Substitution series on a minibinder against a Planktomarina YCII-related domain-containing protein

The target was a YCII-related domain-containing protein from Planktomarina.

Target sequence: MAQFLLTYLEQPQMTSPEEGKAHMGKWMNWLTGLGEAVVYPASPVKRSKVVGPDGVSDEPVAITGFLIVEADDMEAAVKIAQSDPFSDHAKMAVSELMVMGG

Starting binder sequence: SLFSLSGASSEDVQRLLRILIAAANKSGPSSYSREELKEIIATFARVTPERKDRLEKEFFARAEESGSGRVSREEARSILRRVLW

In silico complex, binder last:
Amino acid sequence: MAQFLLTYLEQPQMTSPEEGKAHMGKWMNWLTGLGEAVVYPASPVKRSKVVGPDGVSDEPVAITGFLIVEADDMEAAVKIAQSDPFSDHAKMAVSELMVMGG
Amino acid sequence: SLFSLSGASSEDVQRLLRILIAAANKSGPSSYSREELKEIIATFARVTPERKDRLEKEFFARAEESGSGRVSREEARSILRRVLW
């Protein structure tokens, strides 16, 4: 078992407020159905700043939300991401997390 | 933000999401008292007010049917998933 960061890389594109509400409901049901596999339930990203050696900027950061799941391997984590109701409306990254200590 | 699609505030949606996950995971309460059910109903009402009455009816009907007056985590999860959307 390993932990995977699932990152939404764009805002989901919906054709109406009604479609957006319906997808949110499906998404909540999907997340509940994952059960113990959910390590960190989803957190939306409200805003971002980029901090570098030359200062702070408002350049775009392509992260609109994230969650952390547990899965047997990368292939299983990708299948979890593919089952996300928003995966047809927004690209997602699946990133395996390193164990940093104990 | 991702949560703005629901029309409710992000904070209310996130609170409801935490309740749903707590009901789905062993880390949450094993059962819910009537007062805890009222808090869940209040959160639900802020996010999807049109479903409040159904949730209240199902929670309290189940609590009344139980020998303890409580609703188990599994029963609460089932009711929430059925009523959510």

Every structure and outcome below came from computational prediction, and none was measured.

1. The first candidate, L16N+R77K, ranked worse than the starting binder, which served as the initial template. L16N put a polar amide in place of a hydrophobic side chain in helix 2, and R77K exchanged one positive residue for another in helix 5. Neither binder could be placed reliably on the target, so contacts could not explain the decline. Both substitutions were dropped.

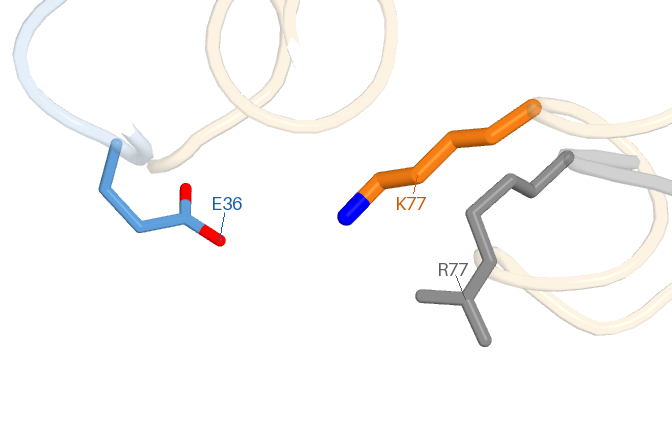
R77K is shown near target E36 with the old binder laid onto the new pose; in the close-ups, the old side chain is gray, the new one orange and target residues blue. Throughout, dashed lines are the polar contacts of just the one model drawn; the text goes by what most predictions agree on, which may be fewer bonds.

2. L17Y was inferior to the template by the score. The substitution replaced a leucine in helix 2 with a larger aromatic ring bearing a hydroxyl. The binding mode was uncertain with either residue, which left the cause open, and L17 was retained.

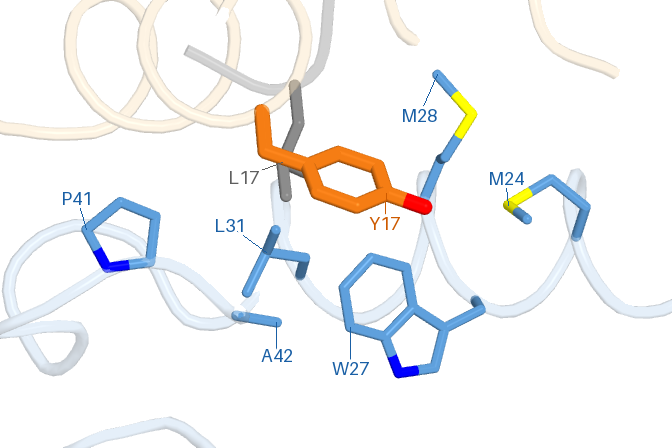
Binder substitution L17Y is shown with target M24, W27, M28, L31, P41 and A42.

3. S4H left the ranking about where it was. Trading a small hydroxyl side chain in helix 1 for an imidazole did not settle the binder into a dependable position, so there were no contacts to compare. The starting sequence remained the template.

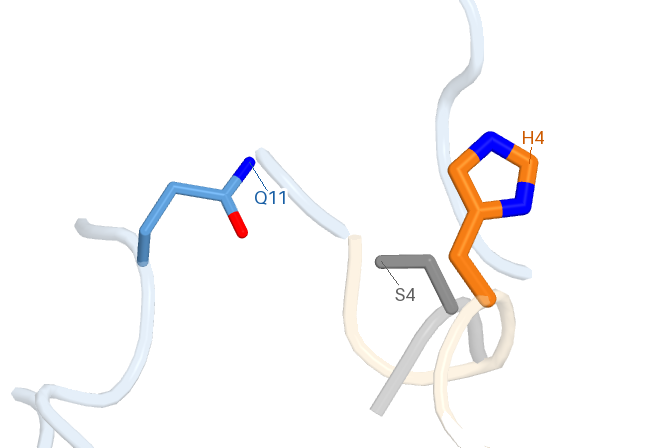
Binder substitution S4H is shown with target Q11.

4. With L5V+I21R, the candidate ranked worse. L5V introduced a shorter, beta-branched side chain into helix 1, and I21R turned a hydrophobic position in helix 2 into a charged one. Either could have cost nonpolar packing, but the predicted placement was too uncertain to support that reading or to separate the two. Neither was kept.

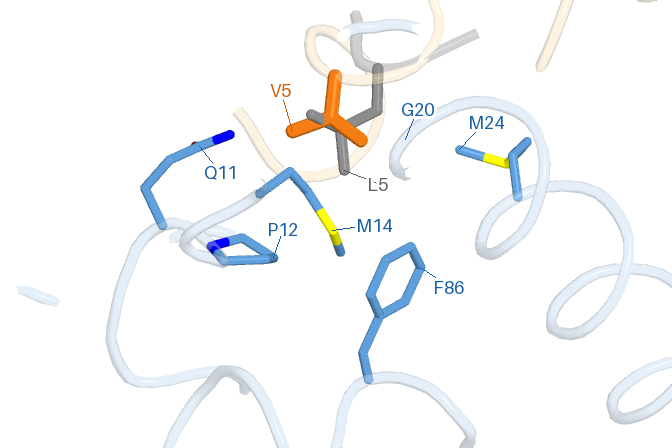
Binder substitution L5V is shown with target Q11, P12, M14, G20, M24 and F86.

5. T48F ranked far better than the template. With threonine in this loop, between helices 3 and 4, the binder had lacked a well-defined position. With phenylalanine it took one up, and the ring lay against K21, M24, G25 and M28 on one face of a target helix. Glycine leaves room on a helix surface, and the neighboring methionines and lysine stem offer flexible nonpolar walls, so the ring probably filled a hollow that threonine was too small and polar to occupy. This candidate became the template.

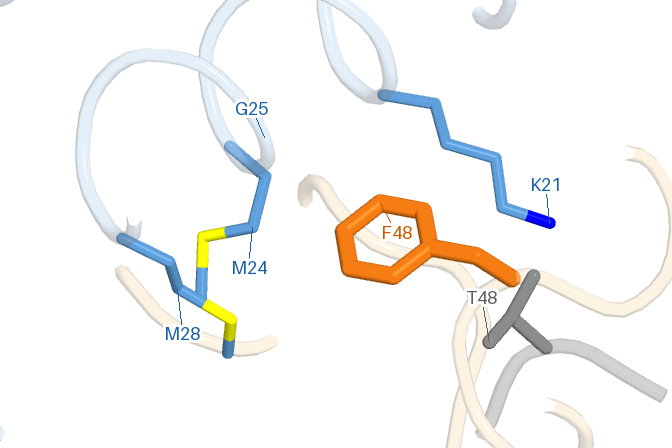
Binder substitution T48F is shown with target K21, M24, G25 and M28.

6. The pair N25T+W85Y was superior by the score to the T48F template. In the loop after helix 2, binder N25 had touched target E36, whereas T25 touched both G35 and E36, and the adjacent binder K26 gained a backbone hydrogen bond to target E36. At the binder's C terminus, Y85 kept the tryptophan's contact with target K26 and also reached target N29, a polar neighbor that may suit a hydroxyl-bearing ring. Both sites gained contacts, so the improvement could not be assigned to either alone. The two substitutions joined T48F in the template.

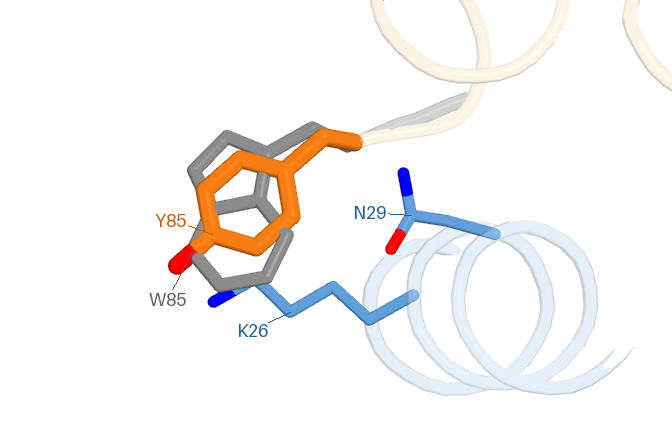
Binder substitution W85Y is shown with target K26 and N29.

7. L5W+S6W ranked about level with the template. In helix 1, binder L5 had rested against target P12, M14, G20 and F86 and shared a backbone-to-backbone hydrogen bond with target K21. W5 touched only target Q11 and P12. W6, however, kept the serine's contact with target M24, picked up G20 and F86, and hydrogen-bonded to the G20 backbone. One tryptophan thus appeared to recover part of what the other gave up, and the pair was not carried forward.

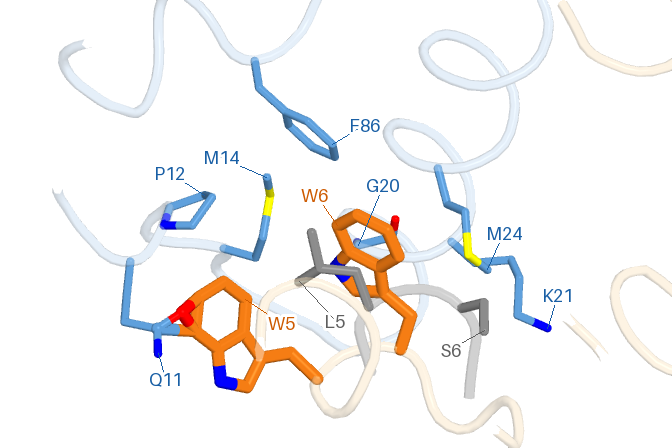
Binder substitutions L5W+S6W are shown with target Q11, P12, M14, G20, K21, M24 and F86.

8. The candidate carrying F3Y+L17H ranked worse. In helix 1, Y3 met target W27 and P44 just as F3 had. In helix 2, L17 had leaned on target W27 and M28, while H17 lay against target L31, P41 and A42 instead. A polar imidazole among those nonpolar groups may have been unfavorable, though the added hydroxyl at binder position 3 could also have carried a cost. The template kept F3 and L17.

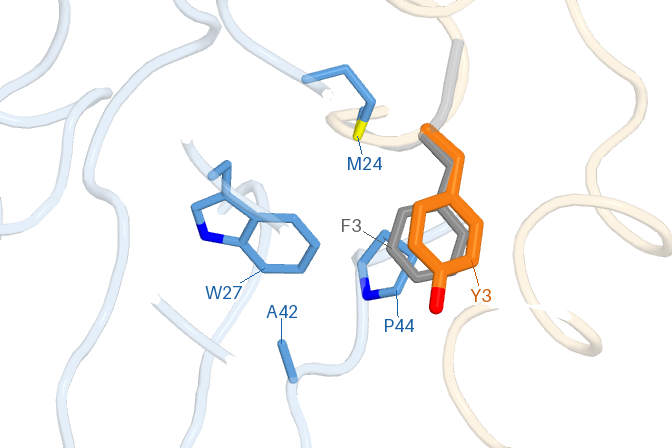
Binder substitution F3Y is shown with target M24, W27, A42 and P44.

9. R81N proved inferior by the score. From helix 5, the arginine had hydrogen-bonded to both the side chain and the backbone of target N29, bonded to it again through its own backbone, and stretched along target N29, T32 and G33. N81 preserved the bond from its own backbone and formed one to target T32, but lost the rest. Elsewhere, the backbone bond from binder V47 to target K21 disappeared. Asparagine was probably too short to combine bonding and packing as arginine did, and R81 stayed.

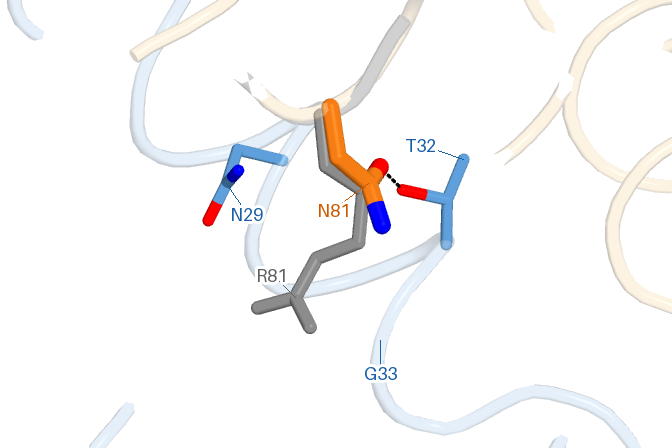
Binder substitution R81N is shown with target N29, T32 and G33.

10. L17M made little difference to the ranking. Methionine maintained the leucine's contact with target W27, gave up M28, and extended to L31, P41 and A42. A flexible hydrophobic chain seemed to trade one part of this nonpolar patch for another without net benefit. H17 in candidate 8 had also lost target M28, but it was polar, lost W27 as well and came with F3Y. The template was unchanged.

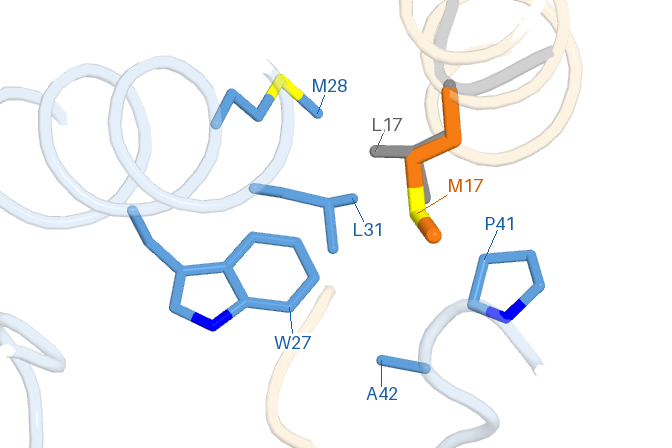
Binder substitution L17M is shown with target W27, M28, L31, P41 and A42.

11. S1H+L84W ranked far worse than the template. At the N terminus, H1 retained the serine's backbone hydrogen bond to target Q11 and added contact with target P44. In helix 5, W84 met the same target residues as L84, namely G25, M28 and N29. One turn away, however, binder R81 lost its packing against target N29 and the backbone-mediated hydrogen bonds between them. The bulky indole may have crowded this stretch of the interface, although a contribution from S1H could not be excluded. Both were discarded.

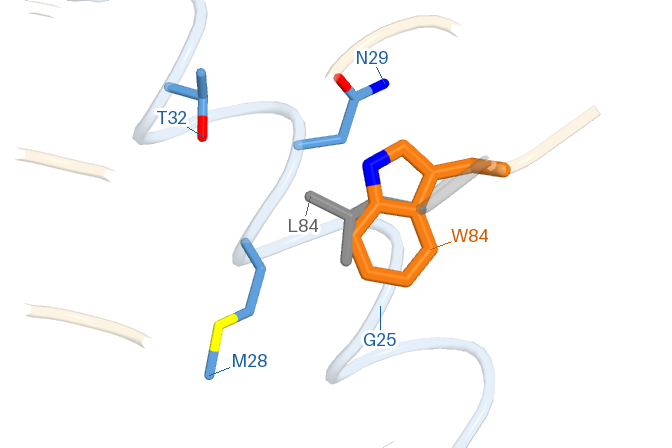
Binder substitution L84W is shown with target G25, M28, N29 and T32.

12. By the score, L5F was roughly equal to the template. Phenylalanine covered target P12, M14, G20 and F86 as leucine had, but without the backbone bond to target K21, and the salt bridge from binder E50 to that lysine also went. In return, binder L2 reached target P44, and binder F3 reached target M24 and F86. Extra nonpolar contact along helix 1 plausibly offset the lost polar links. L5 remained in the template.

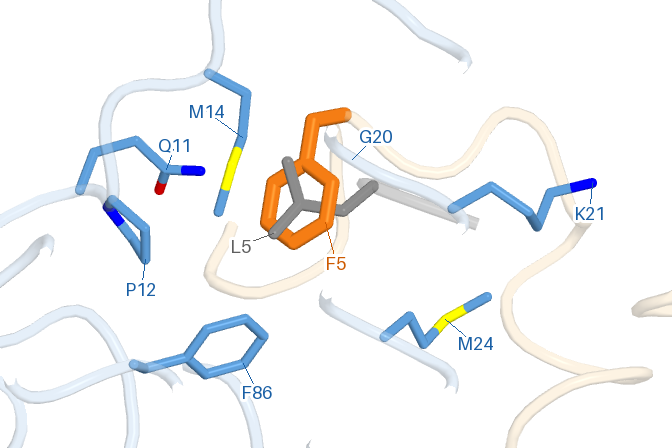
Binder substitution L5F is shown with target Q11, P12, M14, G20, K21, M24 and F86.

13. R81S ranked worse. Serine still hydrogen-bonded to target N29, but it lacked the arginine's backbone-mediated bonds and its packing along target N29, T32 and G33. A new contact between binder R77 and target T32 evidently did not make up the difference. Together with R81N, the result suggested that a short polar group was insufficient here and that reach mattered. The substitution was not kept.

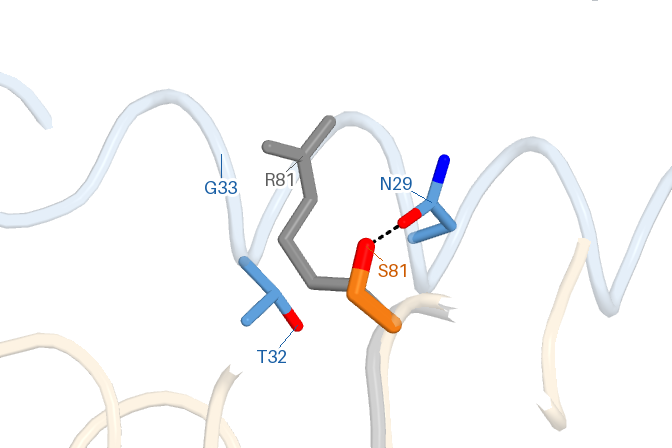
Binder substitution R81S is shown with target N29, T32 and G33.

14. The combination L2I+R81H was far inferior by the score. In helix 1, I2 held on to target Y8 and P12 but lost the leucine's contact with F86. H81 kept packing and some hydrogen bonding with target N29, yet no longer bonded to that residue's backbone or touched T32 and G33. Farther off, binder I21 lost target L31, and the backbone bonds from binder K26 to target E36 and from binder V47 to target K21 were gone, while binder S4 gained a bond to target Q11. Such scattered losses suggested a shift in how the whole binder sat, which could not be traced to one substitution. Neither was adopted.

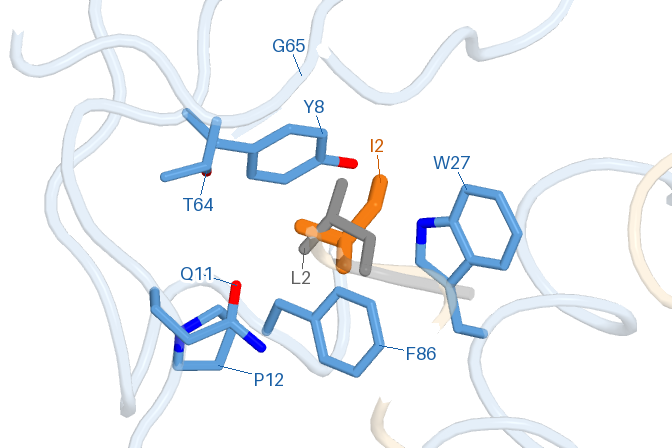
Binder substitution L2I is shown with target Y8, Q11, P12, W27, T64, G65 and F86.

15. R77K on its own ranked about the same as the template. The arginine in helix 5 had hydrogen-bonded to the backbone of target T32 and G33, whereas lysine simply rested against T32. Those bonds therefore seemed dispensable, at least with another long, positive side chain in place. This hinted that L16N had been the liability in candidate 1, though that comparison used a different template. R77 was retained.

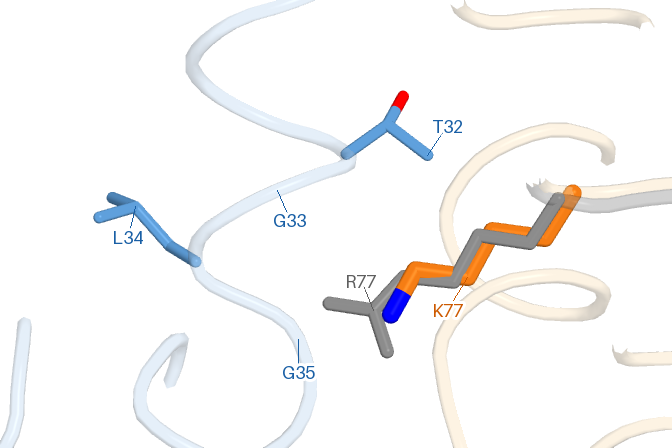
Binder substitution R77K is shown with target T32, G33, L34 and G35.

16. With S1H+L84S, the candidate ranked worse. H1 again kept the backbone bond to target Q11 and touched target P44. S84 contacted only target N29, giving up the leucine's hold on G25 and M28. Binder F48 also lost target M24 and binder V47 lost its backbone bond to target K21, while binder L2 gained a backbone bond to target Q11 and binder F3 reached target M24. Serine was probably too small and polar to cover this patch. Candidate 11 shared S1H and fell further, suggesting that tryptophan at position 84 was more disruptive than serine, but S1H was never tested alone. Neither substitution was carried forward.

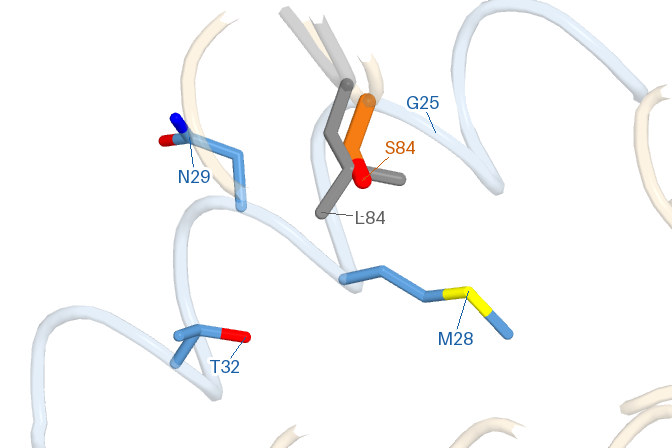
Binder substitution L84S is shown with target G25, M28, N29 and T32.

The best design overall was candidate 6, which carried N25T+T48F+W85Y relative to the start. It ranked far better than the starting binder, and its interface was predicted with confidence.

Final binder sequence: SLFSLSGASSEDVQRLLRILIAAATKSGPSSYSREELKEIIATFARVFPERKDRLEKEFFARAEESGSGRVSREEARSILRRVLY

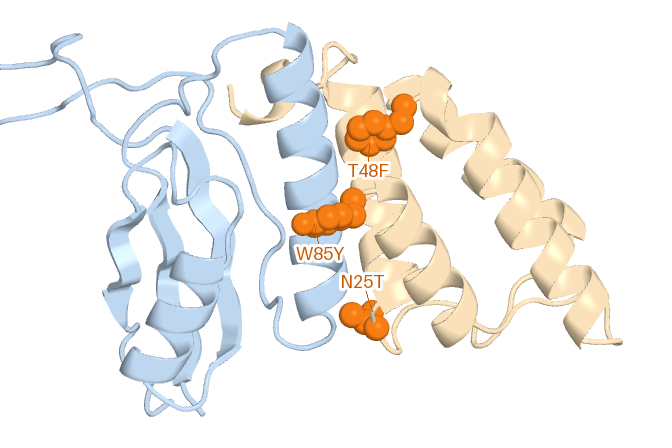
The whole final complex is shown with the target in pale blue, the binder in pale orange and the side chains that differ from the start as orange spheres.

The predictions favored a binder that covered the target helix from K21 to G33. The clearest preference was for phenylalanine over threonine at binder position 48, set against target K21, M24, G25 and M28. Farther along that helix, they favored a long arginine at binder position 81, able to hydrogen-bond to target N29 while lying across T32 and G33, and a medium-sized hydrophobic leucine at position 84. Binder T25 and Y85 were favored as a pair, the first beside target G35 and E36 and the second beside target K26 and N29.

Hydrophobic residues supplied much of the remaining modelled interface. Binder L2, F3 and L5 covered the surface around target P12, W27 and F86, while binder L16, L17, L20 and I21 covered the region around target M28 and L31. Phenylalanine at binder position 5, methionine at 17 and lysine at 77 were tolerated without gain. The predictions argued against shorter side chains at binder position 81 and, in the uncertainly placed starting binder, tyrosine at 17. On the weaker evidence of paired substitutions, they also disfavored very large or very small residues at position 84 and polar or charged residues on the hydrophobic face of helix 2.